# An antibody interface with Vibrio cholerae pyrimidine/purine nucleoside phosphorylase

The target is pyrimidine/purine nucleoside phosphorylase from Vibrio cholerae serotype O1: MIKENVYFDGNVKSLGFSQQDGESTVGVMAPGQYTFGTGAPERMTVVKGALTIKRVTDADWVTFTAGEAFEVAGNSSFDLQVEVATAYLCEFLPA

The starting antibody Fv, numbered sequentially along each chain: VH: QVQLVQSGAEVKKPGASVKVSCKAFGYTSPDRETHWVRQAPGQGLEWVGWIDLKYGITNYAQKFQGRVTMTRDTSISTAYMELSRLRSDDTAVYYCARHPRPGIPLGIWGQGTMVTVSS VL: DIQMTQSPSSVSASVGDRVTIACRASESVFLDLNWYQQRPGKAPQLLIYAASNLESGVPSRFSGSGSGTDFTLTINSLQPEDFATYYCQQNMYEQYTFGGGTKLEIK

Backbone model:
Amino acid sequence: MIKENVYFDGNVKSLGFSQQDGESTVGVMAPGQYTFGTGAPERMTVVKGALTIKRVTDADWVTFTAGEAFEVAGNSSFDLQVEVATAYLCEFLPA
Amino acid sequence: QVQLVQSGAEVKKPGASVKVSCKAFGYTSPDRETHWVRQAPGQGLEWVGWIDLKYGITNYAQKFQGRVTMTRDTSISTAYMELSRLRSDDTAVYYCARHPRPGIPLGIWGQGTMVTVSS
Amino acid sequence: DIQMTQSPSSVSASVGDRVTIACRASESVFLDLNWYQQRPGKAPQLLIYAASNLESGVPSRFSGSGSGTDFTLTINSLQPEDFATYYCQQNMYEQYTFGGGTKLEIK
């Protein structure tokens, strides 16, 4: 079943789906500043656009562009600055 | 070592507002999101929302949209939850909660603040 | 939103018994499932996170299992201090939905 997720008054939307080996979402973020918490660890891949992020353990902001990926620890959070509407893939990872 | 201390009990009339504070002690690093969870007498736990203390970004449960406002004062490591247009069914203990360390969910809870709404 | 259904709503048991408490999510929450213990008049305490990991200081007689939609908390060899209410809670998709609770009472 495809799950629709809506965050931050519709400025971030995603579609969740399952495969044999895990759970994932594909989504779009409008320009803005966001904070997301994590349950499971996540791998985020930028599909089109750019995400500038800072995880709890990061010293400085880091920018990822299309084709690049980053991971966020479980039960943690990361901050985002999004300058252009950006599409992404989020994969939930086992602990 | 890490501790959350909440403001004292409140008695309010229907239609009023209440603002509960939650001060963090013993954290050595950056402000993190503070969650608010309530529990009506004899009932289960209900998530109200969270606030990111660093940037003030909030996420509210849909049930409370339009009635809850969460704020913070980073200079004193304090989060606030304000609930407006109170009704008798808002009578509950209101808890704040935070994660105790990276990788762990809500493991540090305040003592709770009883809010009684009576006519 | 994701609904979390706990069963049973209450259970009576004796010291030394083994108790299993179930939690079902209305849709997959992957491994993002936590368990809390609440004694009367006290704040909740985290027992288990990410379905199966014990929080620091939690006795090994507690265990959690499951993934997706079906999760269990098991308490082996009940002790007097274990008589409390237990809540499951999911933290997937920026929502923190609790189950209705399971009250564990002494028989």

All structures and outcomes here are computed, reflecting predicted interface quality without support from experiment.

## CDR-H2 and CDR-L1

The first design combines heavy-chain D52N with light-chain D32A. Heavy-chain Asp52 hydrogen-bonds to target Thr35 but lies near the like-charged target Asp79. Light-chain Asp32 rests against target Gly39 and Ala40, bonding to the latter's backbone.

The pair is predicted to be very helpful, and this design becomes the current lead. Asn52 hydrogen-bonds to both Thr35 and Asp79, while Ala32 keeps the Gly39 contact. The amide plausibly turns repulsion into attraction, and alanine may avoid the cost of burying a charge, but neither substitution is tested alone.

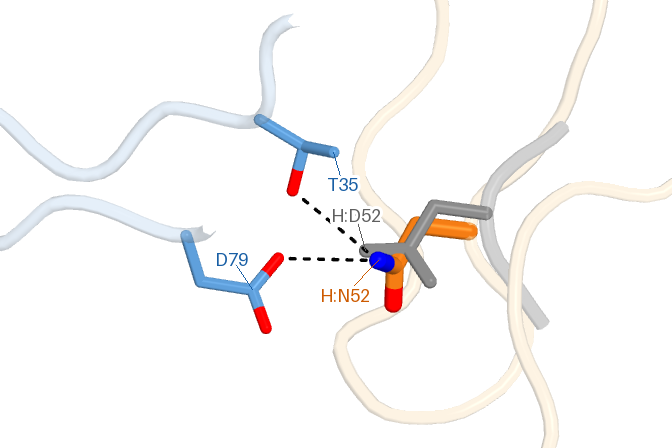
Heavy-chain D52N beside target Thr35 and Asp79, with the old side chain gray, the new one orange and target residues blue. Only one of the repeated predictions is pictured each time, with dashes for its possible hydrogen bonds; the text goes by what most predictions agree on, which may be fewer bonds.

Heavy-chain I57T replaces an isoleucine lying across target Phe8, Gln33, Tyr34 and Thr35. The calculation strongly disfavors it. Threonine keeps Tyr34 and hydrogen-bonds to Thr35, but loses Phe8 and Gln33. The new bond probably cannot repay the lost nonpolar coverage.

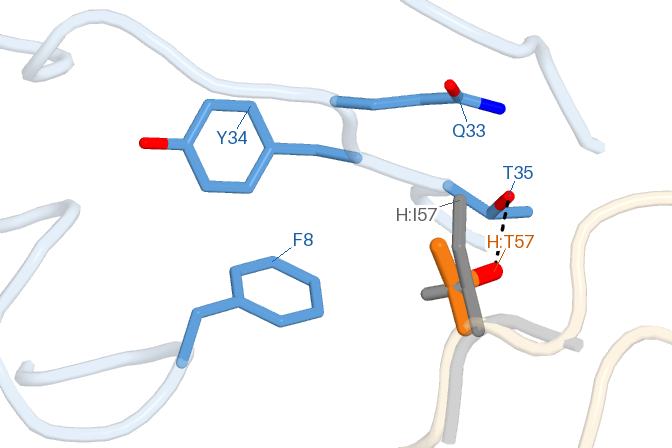
Heavy-chain I57T with target Phe8, Gln33, Tyr34 and Thr35.

## CDR-L3, CDR-L1 and CDR-H1

Light-chain E94Q alters a glutamate that contacts target Tyr7 and Phe36 and bonds to the backbone of target Gly37. The design is expected to be a stronger binder and becomes the current lead. Glutamine preserves all those contacts, which suggests that a neutral amide is easier to bury beside aromatic rings than a carboxylate of similar shape.

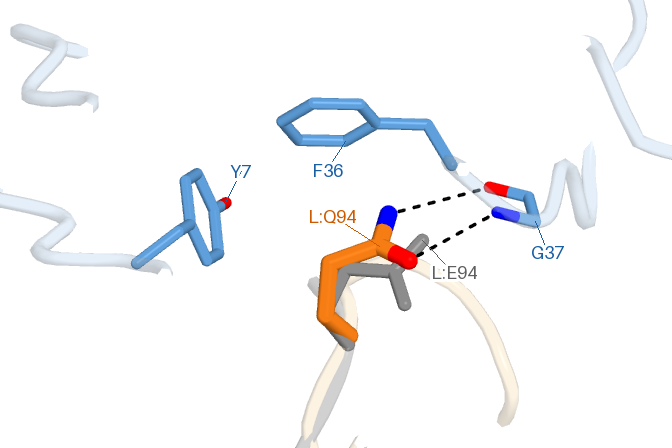
Light-chain E94Q with target Tyr7, Phe36 and Gly37.

Light-chain N34H enlarges an asparagine that only grazes target Asn75. It is predicted to be harmless but no improvement, so the current lead stands. Histidine hydrogen-bonds to Asn75, as does heavy-chain His99 through the target backbone. Such bonds may merely replace those that the same groups make with water.

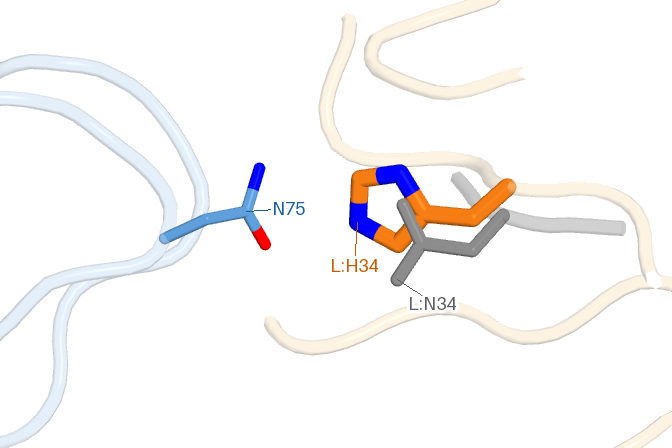
Light-chain N34H with target Asn75.

Light-chain M92F puts a ring in place of a methionine resting against target Phe92. The substitution is predicted to be harmful. The ring still meets target Phe92, but neighboring light-chain Tyr93 no longer does. Flexible methionine may share this surface more easily than a rigid side chain can.

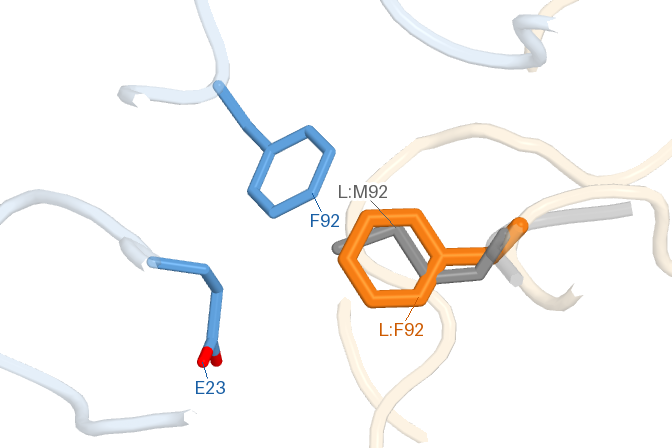
Light-chain M92F with target Glu23 and Phe92.

Heavy-chain P30T changes a CDR-H1 proline with no consistent target contact. The calculation rates it level with the current lead, and proline stays. Threonine reaches target Val56, but heavy-chain Asn52 loses its bond to target Asp79 and heavy-chain Tyr55 leaves target Trp61, so gains and losses may cancel.

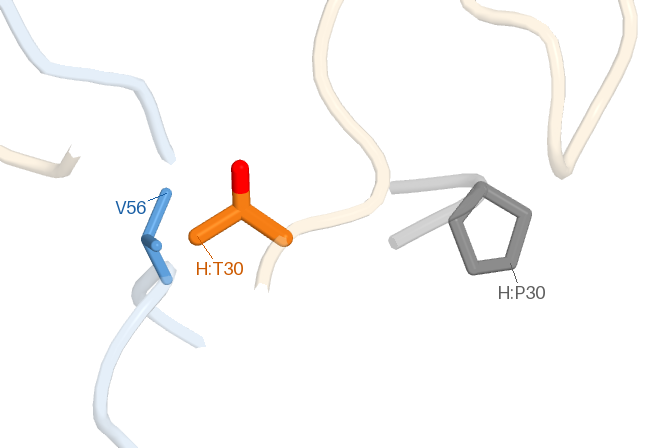
Heavy-chain P30T near target Val56, with the old binder superimposed on the new pose.

Light-chain Y93S shortens a tyrosine that spans target Lys3, Asn5 and Phe92. This design is expected to be a much weaker binder. Serine makes no lasting contact with the target, probably because bridging these strand residues takes the reach and broad face of a large side chain.

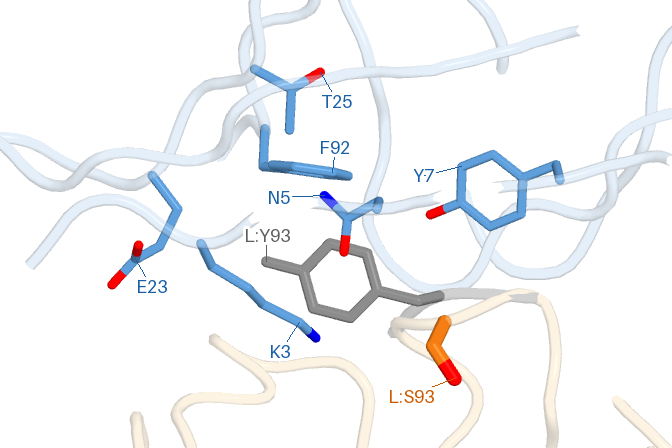
Light-chain Y93S with target residues including Lys3, Asn5 and Phe92.

## CDR-H3 and target Asn75

Heavy-chain P105S replaces a proline that leans on target Asn75. The predicted effect is neutral, and the substitution is not kept. Serine hardly reaches Asn75, but heavy-chain Gly103 gains backbone hydrogen bonds to target Gly74 and Asn75, perhaps compensating.

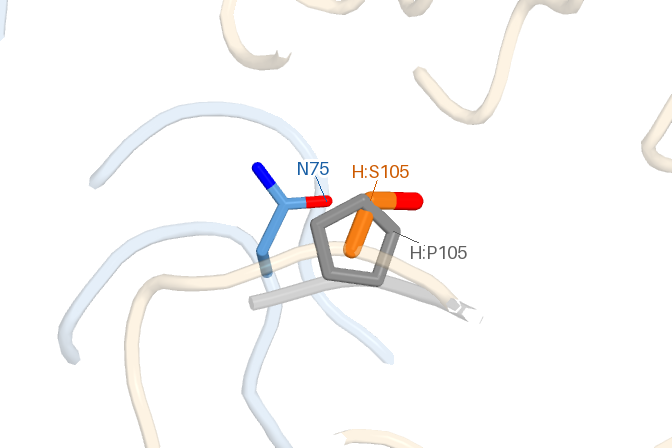
Heavy-chain P105S with target Asn75.

Heavy-chain G103S adds a side chain where glycine brushes target Gly74 and Asn75. The calculation has no clear preference, so glycine remains. Serine skims target Ala73 through Ser76, and heavy-chain Ile104 gains a backbone bond to Asn75. This loop seems to have several comparable ways of meeting the target.

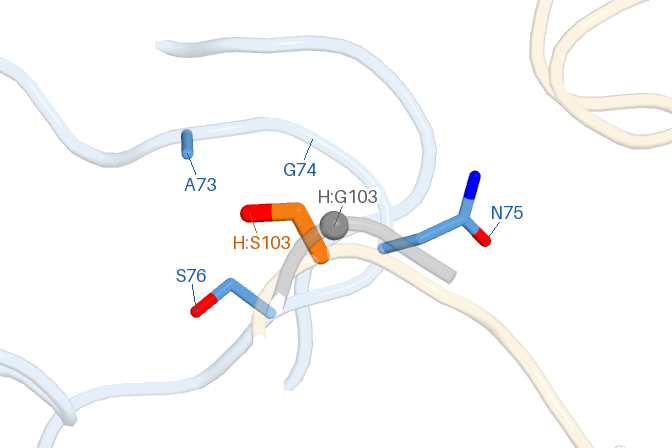
Heavy-chain G103S with target Ala73, Gly74, Asn75 and Ser76.

## Around target Phe92, Pro41 and Asn75

Light-chain M92V returns to the methionine lying against target Phe92. It is disfavored by the calculation. Valine loses that contact and only grazes target Ala40, while light-chain Ser28 loses its bond to target Glu23. Taken with the phenylalanine result, this suggests that the site needs length and flexibility as well as hydrophobicity.

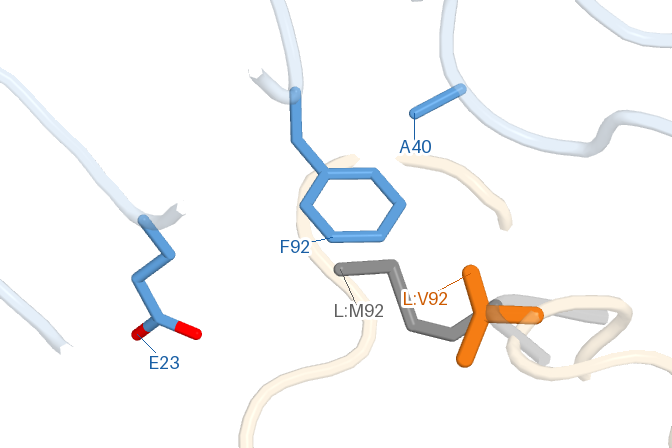
Light-chain M92V with target Glu23, Ala40 and Phe92.

Light-chain Y49S trims a framework tyrosine at the fringe of target Asn75. It is predicted to be harmless, without displacing the current lead. Serine's contact is just as marginal, so the ring probably contributes little to the interface.

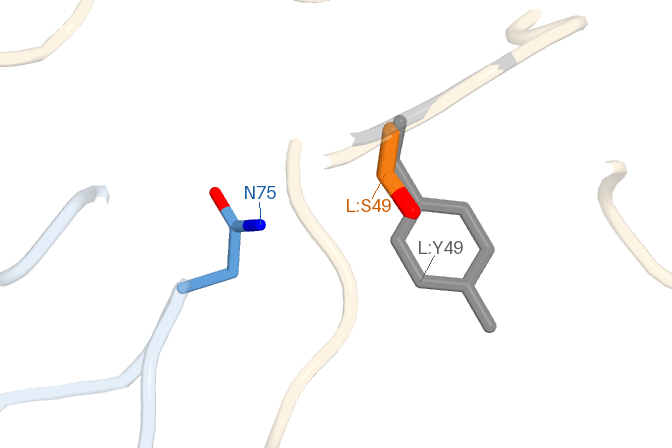
Light-chain Y49S with target Asn75.

Light-chain A50L extends a CDR-L2 alanine that also lies just within reach of target Asn75. The calculation slightly favors it, making this design the current lead. Leucine settles against target Pro41, and the small added nonpolar contact is a likely source of the gain.

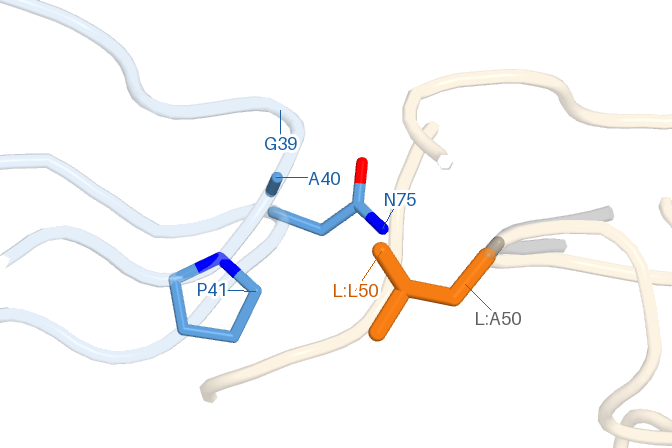
Light-chain A50L with target Gly39, Ala40, Pro41 and Asn75.

Light-chain Y49S is now tried beside the new leucine, with the tyrosine still skirting target Asn75. Predicted binding is again about unchanged, and tyrosine is retained. Serine makes the same faint contact, supporting the view that this side chain is peripheral.

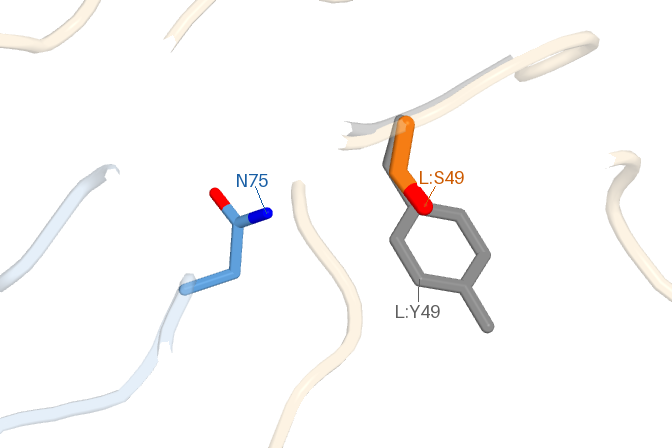
Light-chain Y49S near target Asn75.

The next design pairs heavy-chain P105T with light-chain L50S, replacing the proline against target Asn75 and the leucine against target Pro41. It is expected to be a weaker binder than the current lead. Threonine scarcely meets Asn75, while serine trades the Pro41 contact for a hydrogen bond to Asn75. Lost nonpolar contact is a reasonable explanation, although the cost cannot be assigned to either substitution.

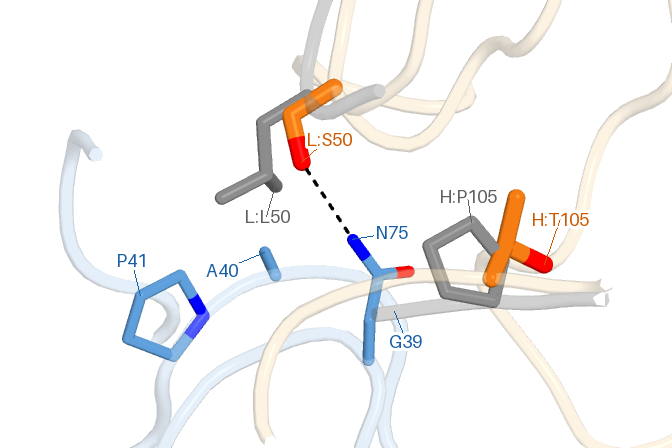
Light-chain L50S and heavy-chain P105T with target Gly39, Ala40, Pro41 and Asn75.

Light-chain F30I changes a CDR-L1 phenylalanine covering target Glu23, Ala40, Phe92, Leu93 and Pro94. It is predicted to make little difference and is not carried forward. Isoleucine holds Glu23, Ala40 and Phe92, while light-chain Leu31 picks up target Ala95 and light-chain Met92 picks up target Gly39 and Ala40. These neighbors may make up for the missing ring.

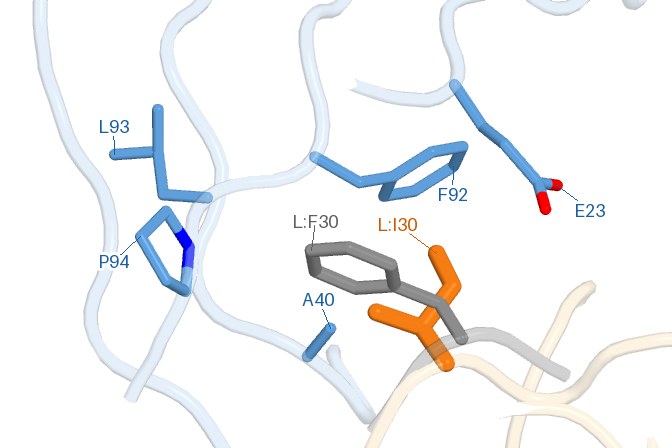
Light-chain F30I with target Glu23, Ala40, Phe92, Leu93 and Pro94.

## The whole interface

The best design overall carries heavy-chain D52N and light-chain D32A/A50L/E94Q: VH: QVQLVQSGAEVKKPGASVKVSCKAFGYTSPDRETHWVRQAPGQGLEWVGWINLKYGITNYAQKFQGRVTMTRDTSISTAYMELSRLRSDDTAVYYCARHPRPGIPLGIWGQGTMVTVSS VL: DIQMTQSPSSVSASVGDRVTIACRASESVFLALNWYQQRPGKAPQLLIYLASNLESGVPSRFSGSGSGTDFTLTINSLQPEDFATYYCQQNMYQQYTFGGGTKLEIK

It is expected to be a much stronger binder than the starting design, and its interface is modelled with confidence.

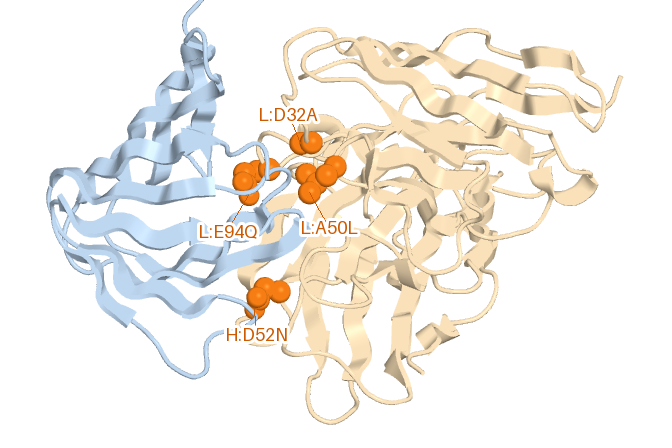
The final complex, with the target pale blue, the binder pale orange and side chains that differ from the start as orange spheres.

The predictions favor a binder that covers the target's strands with well-fitted, largely nonpolar side chains. Heavy-chain Ile57 against target Phe8 and Gln33 through Thr35, and light-chain Tyr93 across target Lys3, Asn5 and Phe92, matter most among the positions tested. Light-chain position 92 prefers methionine to a ring or a short branch, and light-chain Leu50 adds a little at target Pro41.

They also favor neutral residues in place of certain acids: glutamine at light-chain 94 beside target Tyr7 and Phe36, and, as a pair, heavy-chain Asn52 near target Asp79 with light-chain Ala32 near target Gly39. Single substitutions around target Asn75 mostly leave the prediction unchanged, even when they add hydrogen bonds. What the calculations advise against is shrinking heavy-chain Ile57 or light-chain Tyr93 to a small polar residue, or giving up a fitted nonpolar contact for a hydrogen bond.